The target is a Tir chaperone protein (CesT) family protein from unclassified Roseateles.

Target sequence: MSDYDRLIQEFCSLAGLPDAKAIGTGSPIEVDGVTCSVTPNRQRPAEALVVYVEFGGVPSGREAEIHAELLSQNYLGSPDSGVIFGYSALTQRVICMQQLTTAELTGQRLIDVLHHIASKAEEWRRTYFLKPKEDVRPALSGSLSGGARALLGSRELGSRGA

Starting minibinder sequence: GIFAVNYGDNFPARVERDGDGYVITVQLLAIVFRYRVTVDEDGEFTVTPIDDDEDAKEFLEENRDAIIERVREYIAAQ

Predicted starting complex, target first:
């Protein structure tokens, strides 16, 4: 029995999952509403495994800023060292991946890793890891997209609001 | 909580034209199954796993109709 098989059996026993063989070959699970899976690393299956966590879709019109932040985290900024963000063109969803050393894990540690990344997925779904939009003063003249009507009535309403 | 996931017939998949036939790629997050699909002159579908993968064969046996339907949807959208 490989270290990986033993890890997955312990994980499934602790989590109450009935089919360790299926889970260990990558069959998907749901962790706190987040789809995840675990597989051996393809290149080094005796030594490493990969955790996959589905973060979700990217809102239309915000792709550039969201993808740029994820690329930045891949490069320098990830607080969860060892995660990589990718994009599935098939599902149009952001996927988070983490490689782990199998011998360093217990079933409980794997549960803890999954909950941690799933919580980051839920945070991402709310924030996309972007900073809140800065509050800027209303542009008194810069919002004059509608021509002549700007002369009178619209001054008292619109862009001065907060 | 942690639970097993079952997509039923709604599994993620993509169909692409490949020569005179099609390839459907099924992606269950970390699992990828690929099938070659052809349609004969009588409209009969043949679906064959591309990779020598026992799990892909089992998935095909359990999901043949859903796989074919995804290919039909692709063909109709062309």
């Amino acid at each position: 029995m490989s270290d990986y098989d033993r890890l997955i059996q312990e994980f499934c026993s602790l989590a109450g999952l009935p089919d360790a063989k299926a889970i260990g070959t990558g069959s998907p699970i749901e962790v706190d509403g987040v789809t995840c899976s675990v597989t051996p690393n393809r290149q080094r299956p005796a030594e490493a495994l990969v955790v996959y966590v589905e973060f979700g879709g990217v809102p239309s019109g915000r792709e550039a800023e969201i993808h740029a932040e994820l690329l930045s985290q891949n490069y320098l900024g990830s607080p969860d060292s060892g995660v990589i963000f990718g994009y599935s063109a098939l599902t149009q969803r952001v996927i988070c991946m983490q490689q782990l050393t199998t011998a360093e894990l217990t079933g409980q540690r794997l549960i803890d890793v999954l909950h941690h990344i799933a919580s980051k997925a839920e945070e991402w779904r709310r924030t996309y890891f972007l900073k809140p939009k800065e509050d800027v003063r209303p542009a008194l003249s810069g919002s004059l997209s509608g021509g002549a009507r700007a002369l009178l009535g619209s001054r008292e309403l619109g862009s001065r609001g907060a | 909580g942690i639970f097993a996931v079952n997509y039923g017939d709604n599994f993620p998949a993509r169909v692409e034209r490949d020569g005179d036939g099609y390839v459907i790629t099924v992606q269950l997050l970390a699992i990828v199954f690929r099938y070659r699909v052809t349609v004969d002159e009588d409209g009969e579908f043949t679906v064959t796993p591309i990779d020598d993968d026992e799990d892909a064969k089992e998935f095909l046996e359990e999901n043949r109709d859903a796989i074919i339907e995804r290919v039909r949807e692709y063909i109709a959208a062309q």

All structures and binding changes here are computed predictions, unconfirmed by measurement.

## Variant 1

Problem: Compared with the starting design, does the L29S, D55M variant have improved predicted binding?

Solution: No, predicted binding declines. In a binder loop, L29 rests against target T35, C36, Y52, E54 and I95, whereas serine only grazes that patch. M55, in the binder's helix, gains contact with target T25 and T39, but perhaps too little to compensate. The starting design remains the baseline.

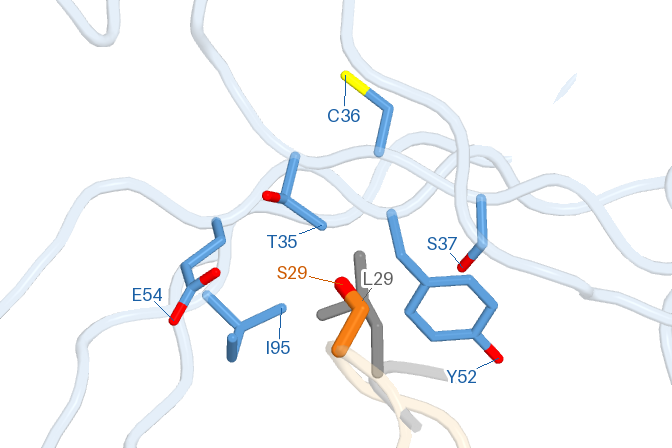
L29S near target T35, Y52 and I95, with the old side chain gray, the new one orange and target residues blue. Dashes in these pictures mark polar contacts in a single prediction; the description keeps to bonds found in a majority of the models.

## Variant 2

Problem: How do F3R and A4V affect recognition of the target?

Solution: Predicted recognition improves. In the binder's first strand, R3 keeps the backbone hydrogen bond to target E30 and now also lies against that oppositely charged residue. V4 reaches target P18, where alanine only skimmed nearby residues. Either replacement may help, and both enter the baseline.

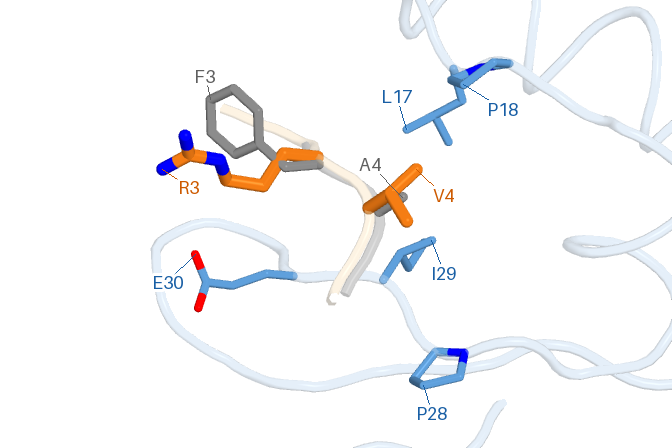
F3R and A4V with target L17, P18 and E30.

## Variant 3

Problem: Is the effect of I2K, L28Y and L29V on affinity positive, negative or null?

Solution: Strongly negative, in the prediction, and no reliable bound arrangement emerges. Binder I2, in the first strand, normally nestles among target A15, L17, V31 and I111. A charged lysine plausibly suits that nonpolar pocket poorly, though the other replacements may contribute.

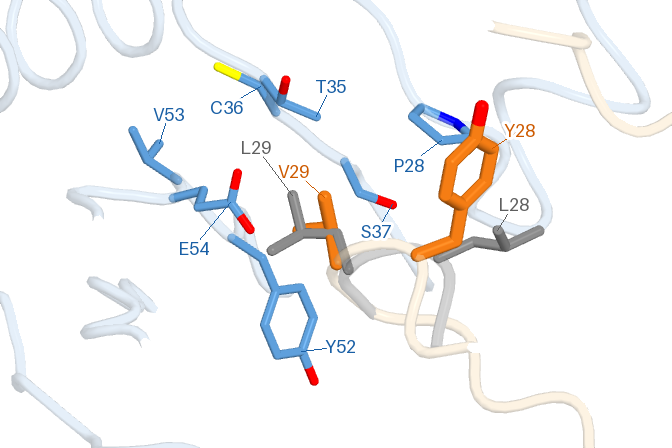
L29V and L28Y with target P28, T35 and Y52.

## Variant 4

Problem: How does the R14I, Q27R, L29W variant bind compared with the baseline?

Solution: It is predicted to bind far more weakly, with no dependable placement. In the baseline, the binder's strand residues R14 and Q27 both touch target L90, and Q27 hydrogen-bonds to target S88. Disturbing these, or crowding the binder's L29 site with tryptophan, could be responsible.

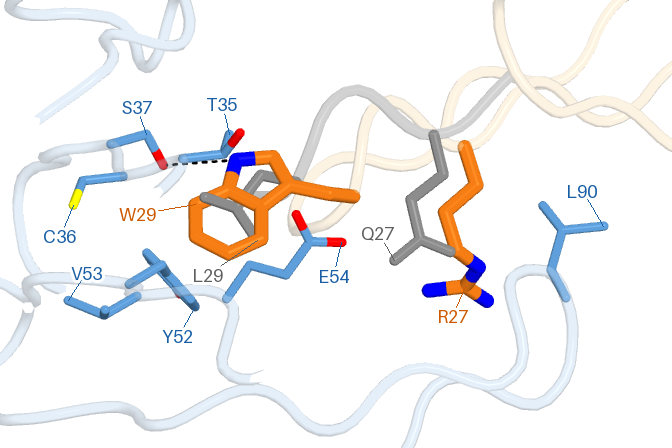
L29W and Q27R with target T35, Y52 and L90.

## Variant 5

Problem: True or false: I2T, A13F and Q27L together boost affinity?

Solution: False; predicted affinity drops sharply. The smaller, more polar T2 keeps target A15 and L17 but loses V31 and I111. Binder L27 touches target L90 and T91 but gives up the hydrogen bond to S88, and binder F13 finds no lasting contact. Both the emptier pocket and the lost bond may matter.

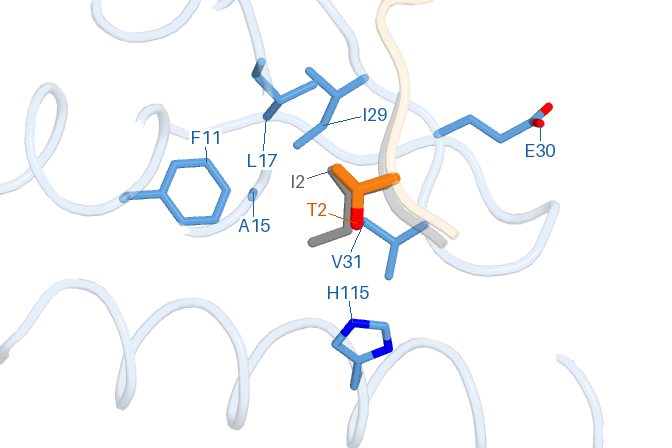
I2T with target A15, L17 and V31.

## Variant 6

Problem: Are R3K, L28D and L29D expected to increase affinity?

Solution: No; a large decrease is expected, and the binder's position becomes uncertain. K3 preserves the positive charge, but two carboxylates replace leucines that covered target P28 and the patch around Y52. Burying those charges, particularly near target E54, is probably costly.

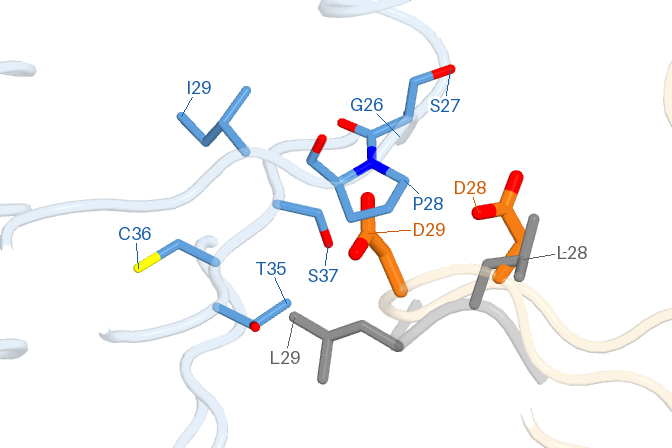
L29D and L28D, overlaid on the baseline pose, with target P28, T35 and S37.

## Variant 7

Problem: Does the R3N, Y7L, L29Q variant bind better than the baseline?

Solution: No, predicted binding declines steeply, leaving no trustworthy complex to inspect. The replacements remove a positive charge beside target E30, an aromatic ring on target P28 and a nonpolar side chain against target Y52. Any of these losses could contribute.

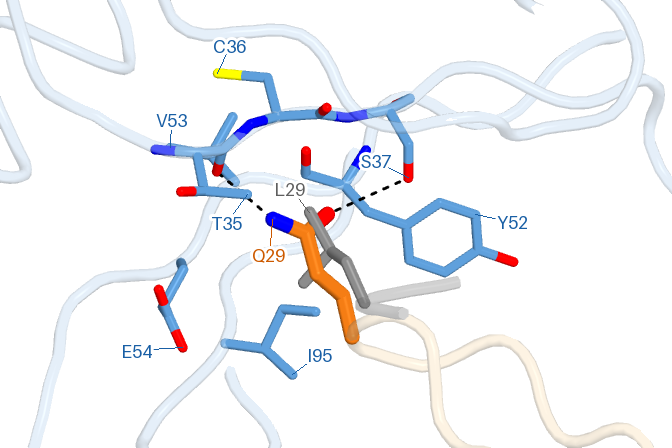
L29Q with target T35, Y52 and I95.

## Variant 8

Problem: What do V5K, L29V and D55Q do to recognition of the target?

Solution: Modelled recognition improves. The binder's loop residue K5 keeps valine's backbone hydrogen bond to target P28, while adding a salt bridge to E30 and contact with T35. Binder V29 covers a smaller, shifted patch of target P28, S37 and Y52. Binder Q55 hydrogen-bonds to target T25, which aspartate scarcely reached. The new polar interactions may explain the gain, and all three replacements join the baseline.

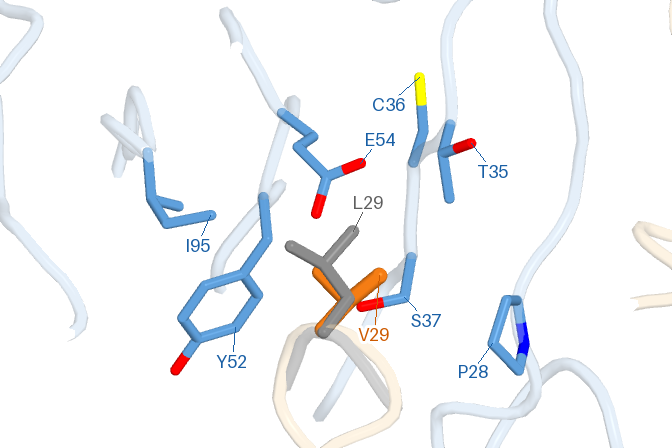
L29V with target P28, S37 and Y52.

## Variant 9

Problem: Do I2S, V4I and L28F have a positive, negative or null effect on affinity?

Solution: The computed effect is strongly negative. Of the target pocket around binder I2, serine retains only L17. Binder I4 adds contact with target I23, and F28 stays on target P28, though binder V29 loses its hold there. The underfilled pocket seems the likeliest cause.

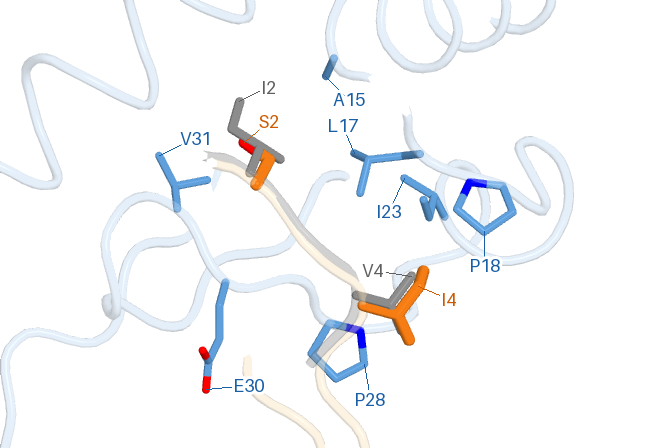
I2S and V4I with target L17, P18, I23 and V31.

## Variant 10

Problem: How tightly does the K5V, Q55N variant bind relative to the baseline?

Solution: It is predicted to bind more weakly. Valine keeps the backbone bond to target P28 but cannot form the salt bridge to E30. Asparagine, shorter than glutamine, no longer reaches target T25. This suggests that at least one of those polar interactions is useful.

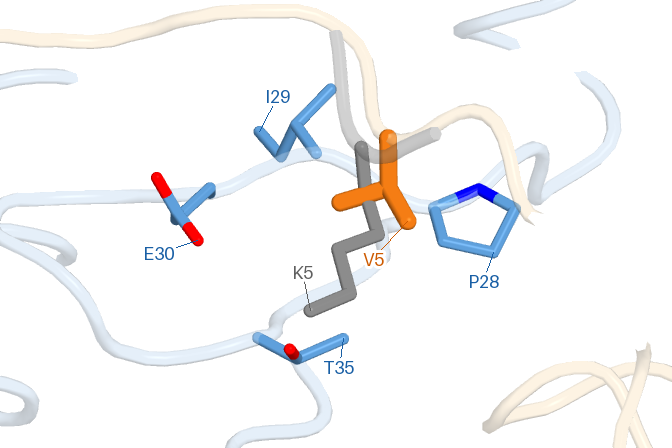
K5V with target P28, I29, E30 and T35.

## Variant 11

Problem: True or false: K5Q with A30L raises affinity?

Solution: False; predicted affinity falls a long way. Binder Q5 trades the salt bridge with target E30 for a hydrogen bond to T35. In the binder's loop, L30 keeps alanine's contact with target Y52 and adds T39, while binder Q55 loses its bond to target T25. Lost charge pairing and added loop bulk are both plausible causes.

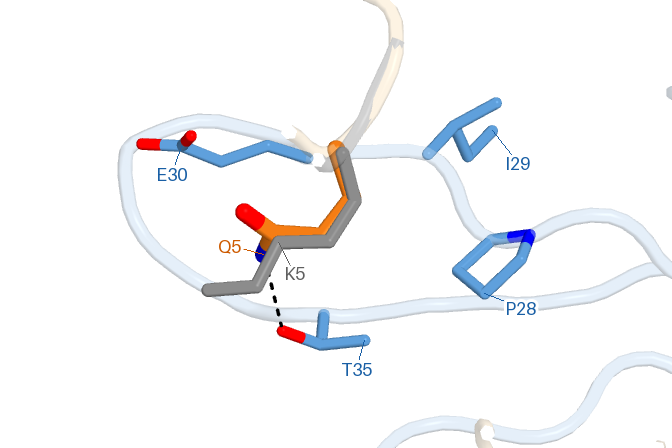
K5Q with target P28, E30 and T35.

## Variant 12

Problem: Should G1S, I31M and D65A be expected to increase affinity?

Solution: No; essentially no change is expected. Binder S1 hydrogen-bonds to target D32 through its backbone, as glycine did, and M31 meets target G26 just as isoleucine did. Binder position 65, in the helix, makes no stable contact either way. The baseline is kept.

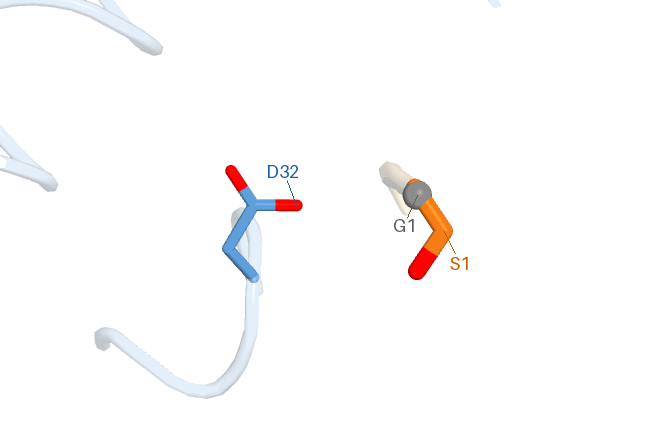
G1S with target D32.

## Variant 13

Problem: Is binding improved over the baseline by K5L, Y7K and V29Y?

Solution: No, predicted binding declines greatly. Binder L5 loses both the salt bridge to target E30 and the backbone bond to P28. Binder K7 leaves target P28 to pair with D19, while Y29 leaves it and reaches target E54 and I95. The whole binder shifts, and the new contacts apparently cannot offset the loosened grip around target P28.

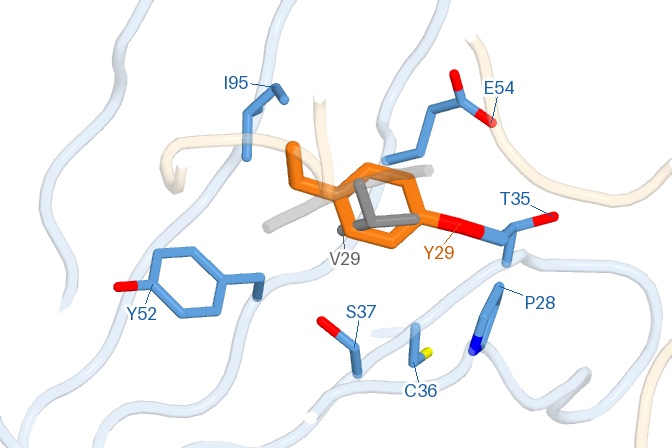
V29Y with target P28, Y52, E54 and I95.

## Variant 14

Problem: What happens to recognition with R14N and A30L?

Solution: Predicted recognition suffers badly. The shorter N14 still touches target L90 but loses arginine's hydrogen bonds to the backbone of A89 and L90. Binder L30 contacts target Y52, as alanine already did. A30L also appears in variant 11, so bulk here may be unwelcome, although neither variant isolates it.

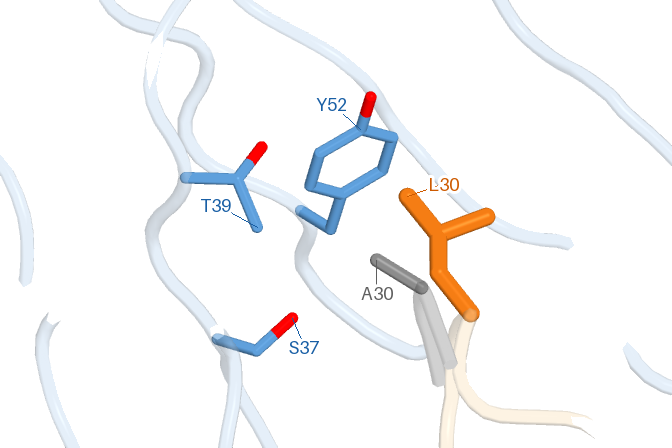
A30L with target S37, T39 and Y52.

## Variant 15

Problem: Is the effect of I2E and A30V on affinity positive, negative or null?

Solution: It is predicted to be strongly negative, and the binder cannot be placed with confidence. Glutamate would bring a charge into the target's nonpolar pocket at A15, L17, V31 and I111, which is probably unfavorable. Valine's extra bulk beside target Y52 may add to the cost.

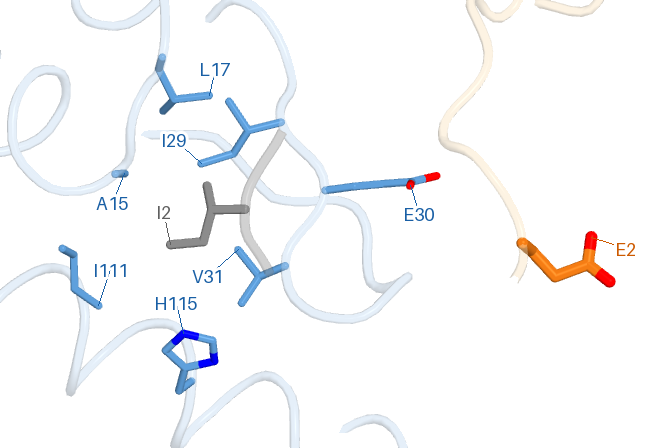
I2E, overlaid on the baseline pose, with target A15, L17, V31 and I111.

## Variant 16

Problem: How does binding of the I2H, Q27W, I31N variant compare with the baseline?

Solution: It is predicted to be far weaker. With no credible bound structure, new contacts cannot explain the result. Histidine may be too polar for the pocket binder I2 fills, tryptophan may disrupt the bond to target S88, and asparagine replaces a nonpolar contact with target G26.

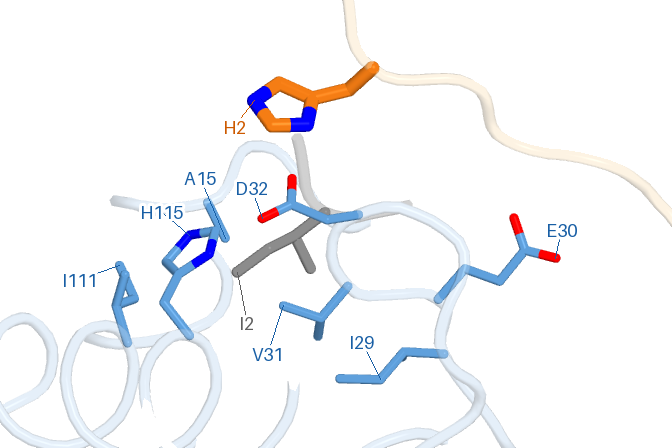
I2H with target A15, V31, I111 and H115.

## What this target wants

The best design is variant 8, which carries F3R, A4V, V5K, L29V and D55Q and is predicted to bind far better than the start.

Final sequence: GIRVKNYGDNFPARVERDGDGYVITVQLVAIVFRYRVTVDEDGEFTVTPIDDDEQAKEFLEENRDAIIERVREYIAAQ

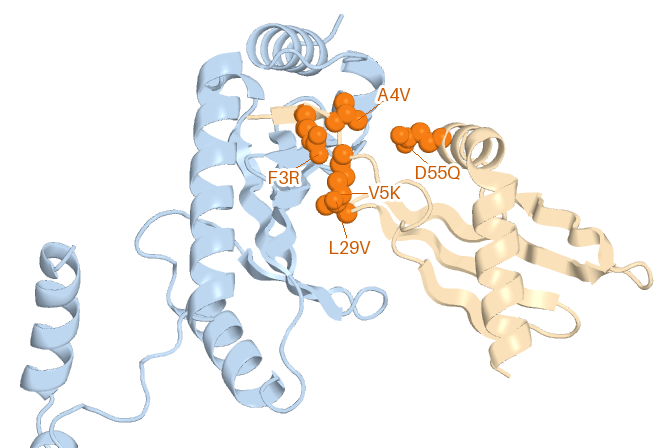
The final complex, with the target pale blue, the binder pale orange and side chains that differ from the start as orange spheres.

The predictions favor a binder whose positions 1, 3 and 5 pair backbone to backbone with target D32, E30 and P28. Along that stretch they favor isoleucine at position 2 to fill the nonpolar pocket, valine at 4 against target P18, and positive side chains at 3 and 5, both of which form salt bridges with target E30 in the final model.

Elsewhere, they favor binder Y7 and L28 against target P28, a modest aliphatic residue at 29 and a small one at 30 beside target Y52. Long polar side chains supply hydrogen bonds: binder R14 to the backbone of target A89 and L90, binder Q27 to target S88, and binder Q55 to target T25.

The predictions disfavor polar or charged residues at binder positions 2 and 29, aromatic bulk at 29, larger side chains at 30 and loss of the charge at 5. Because every variant combines replacements, each of these preferences remains an inference.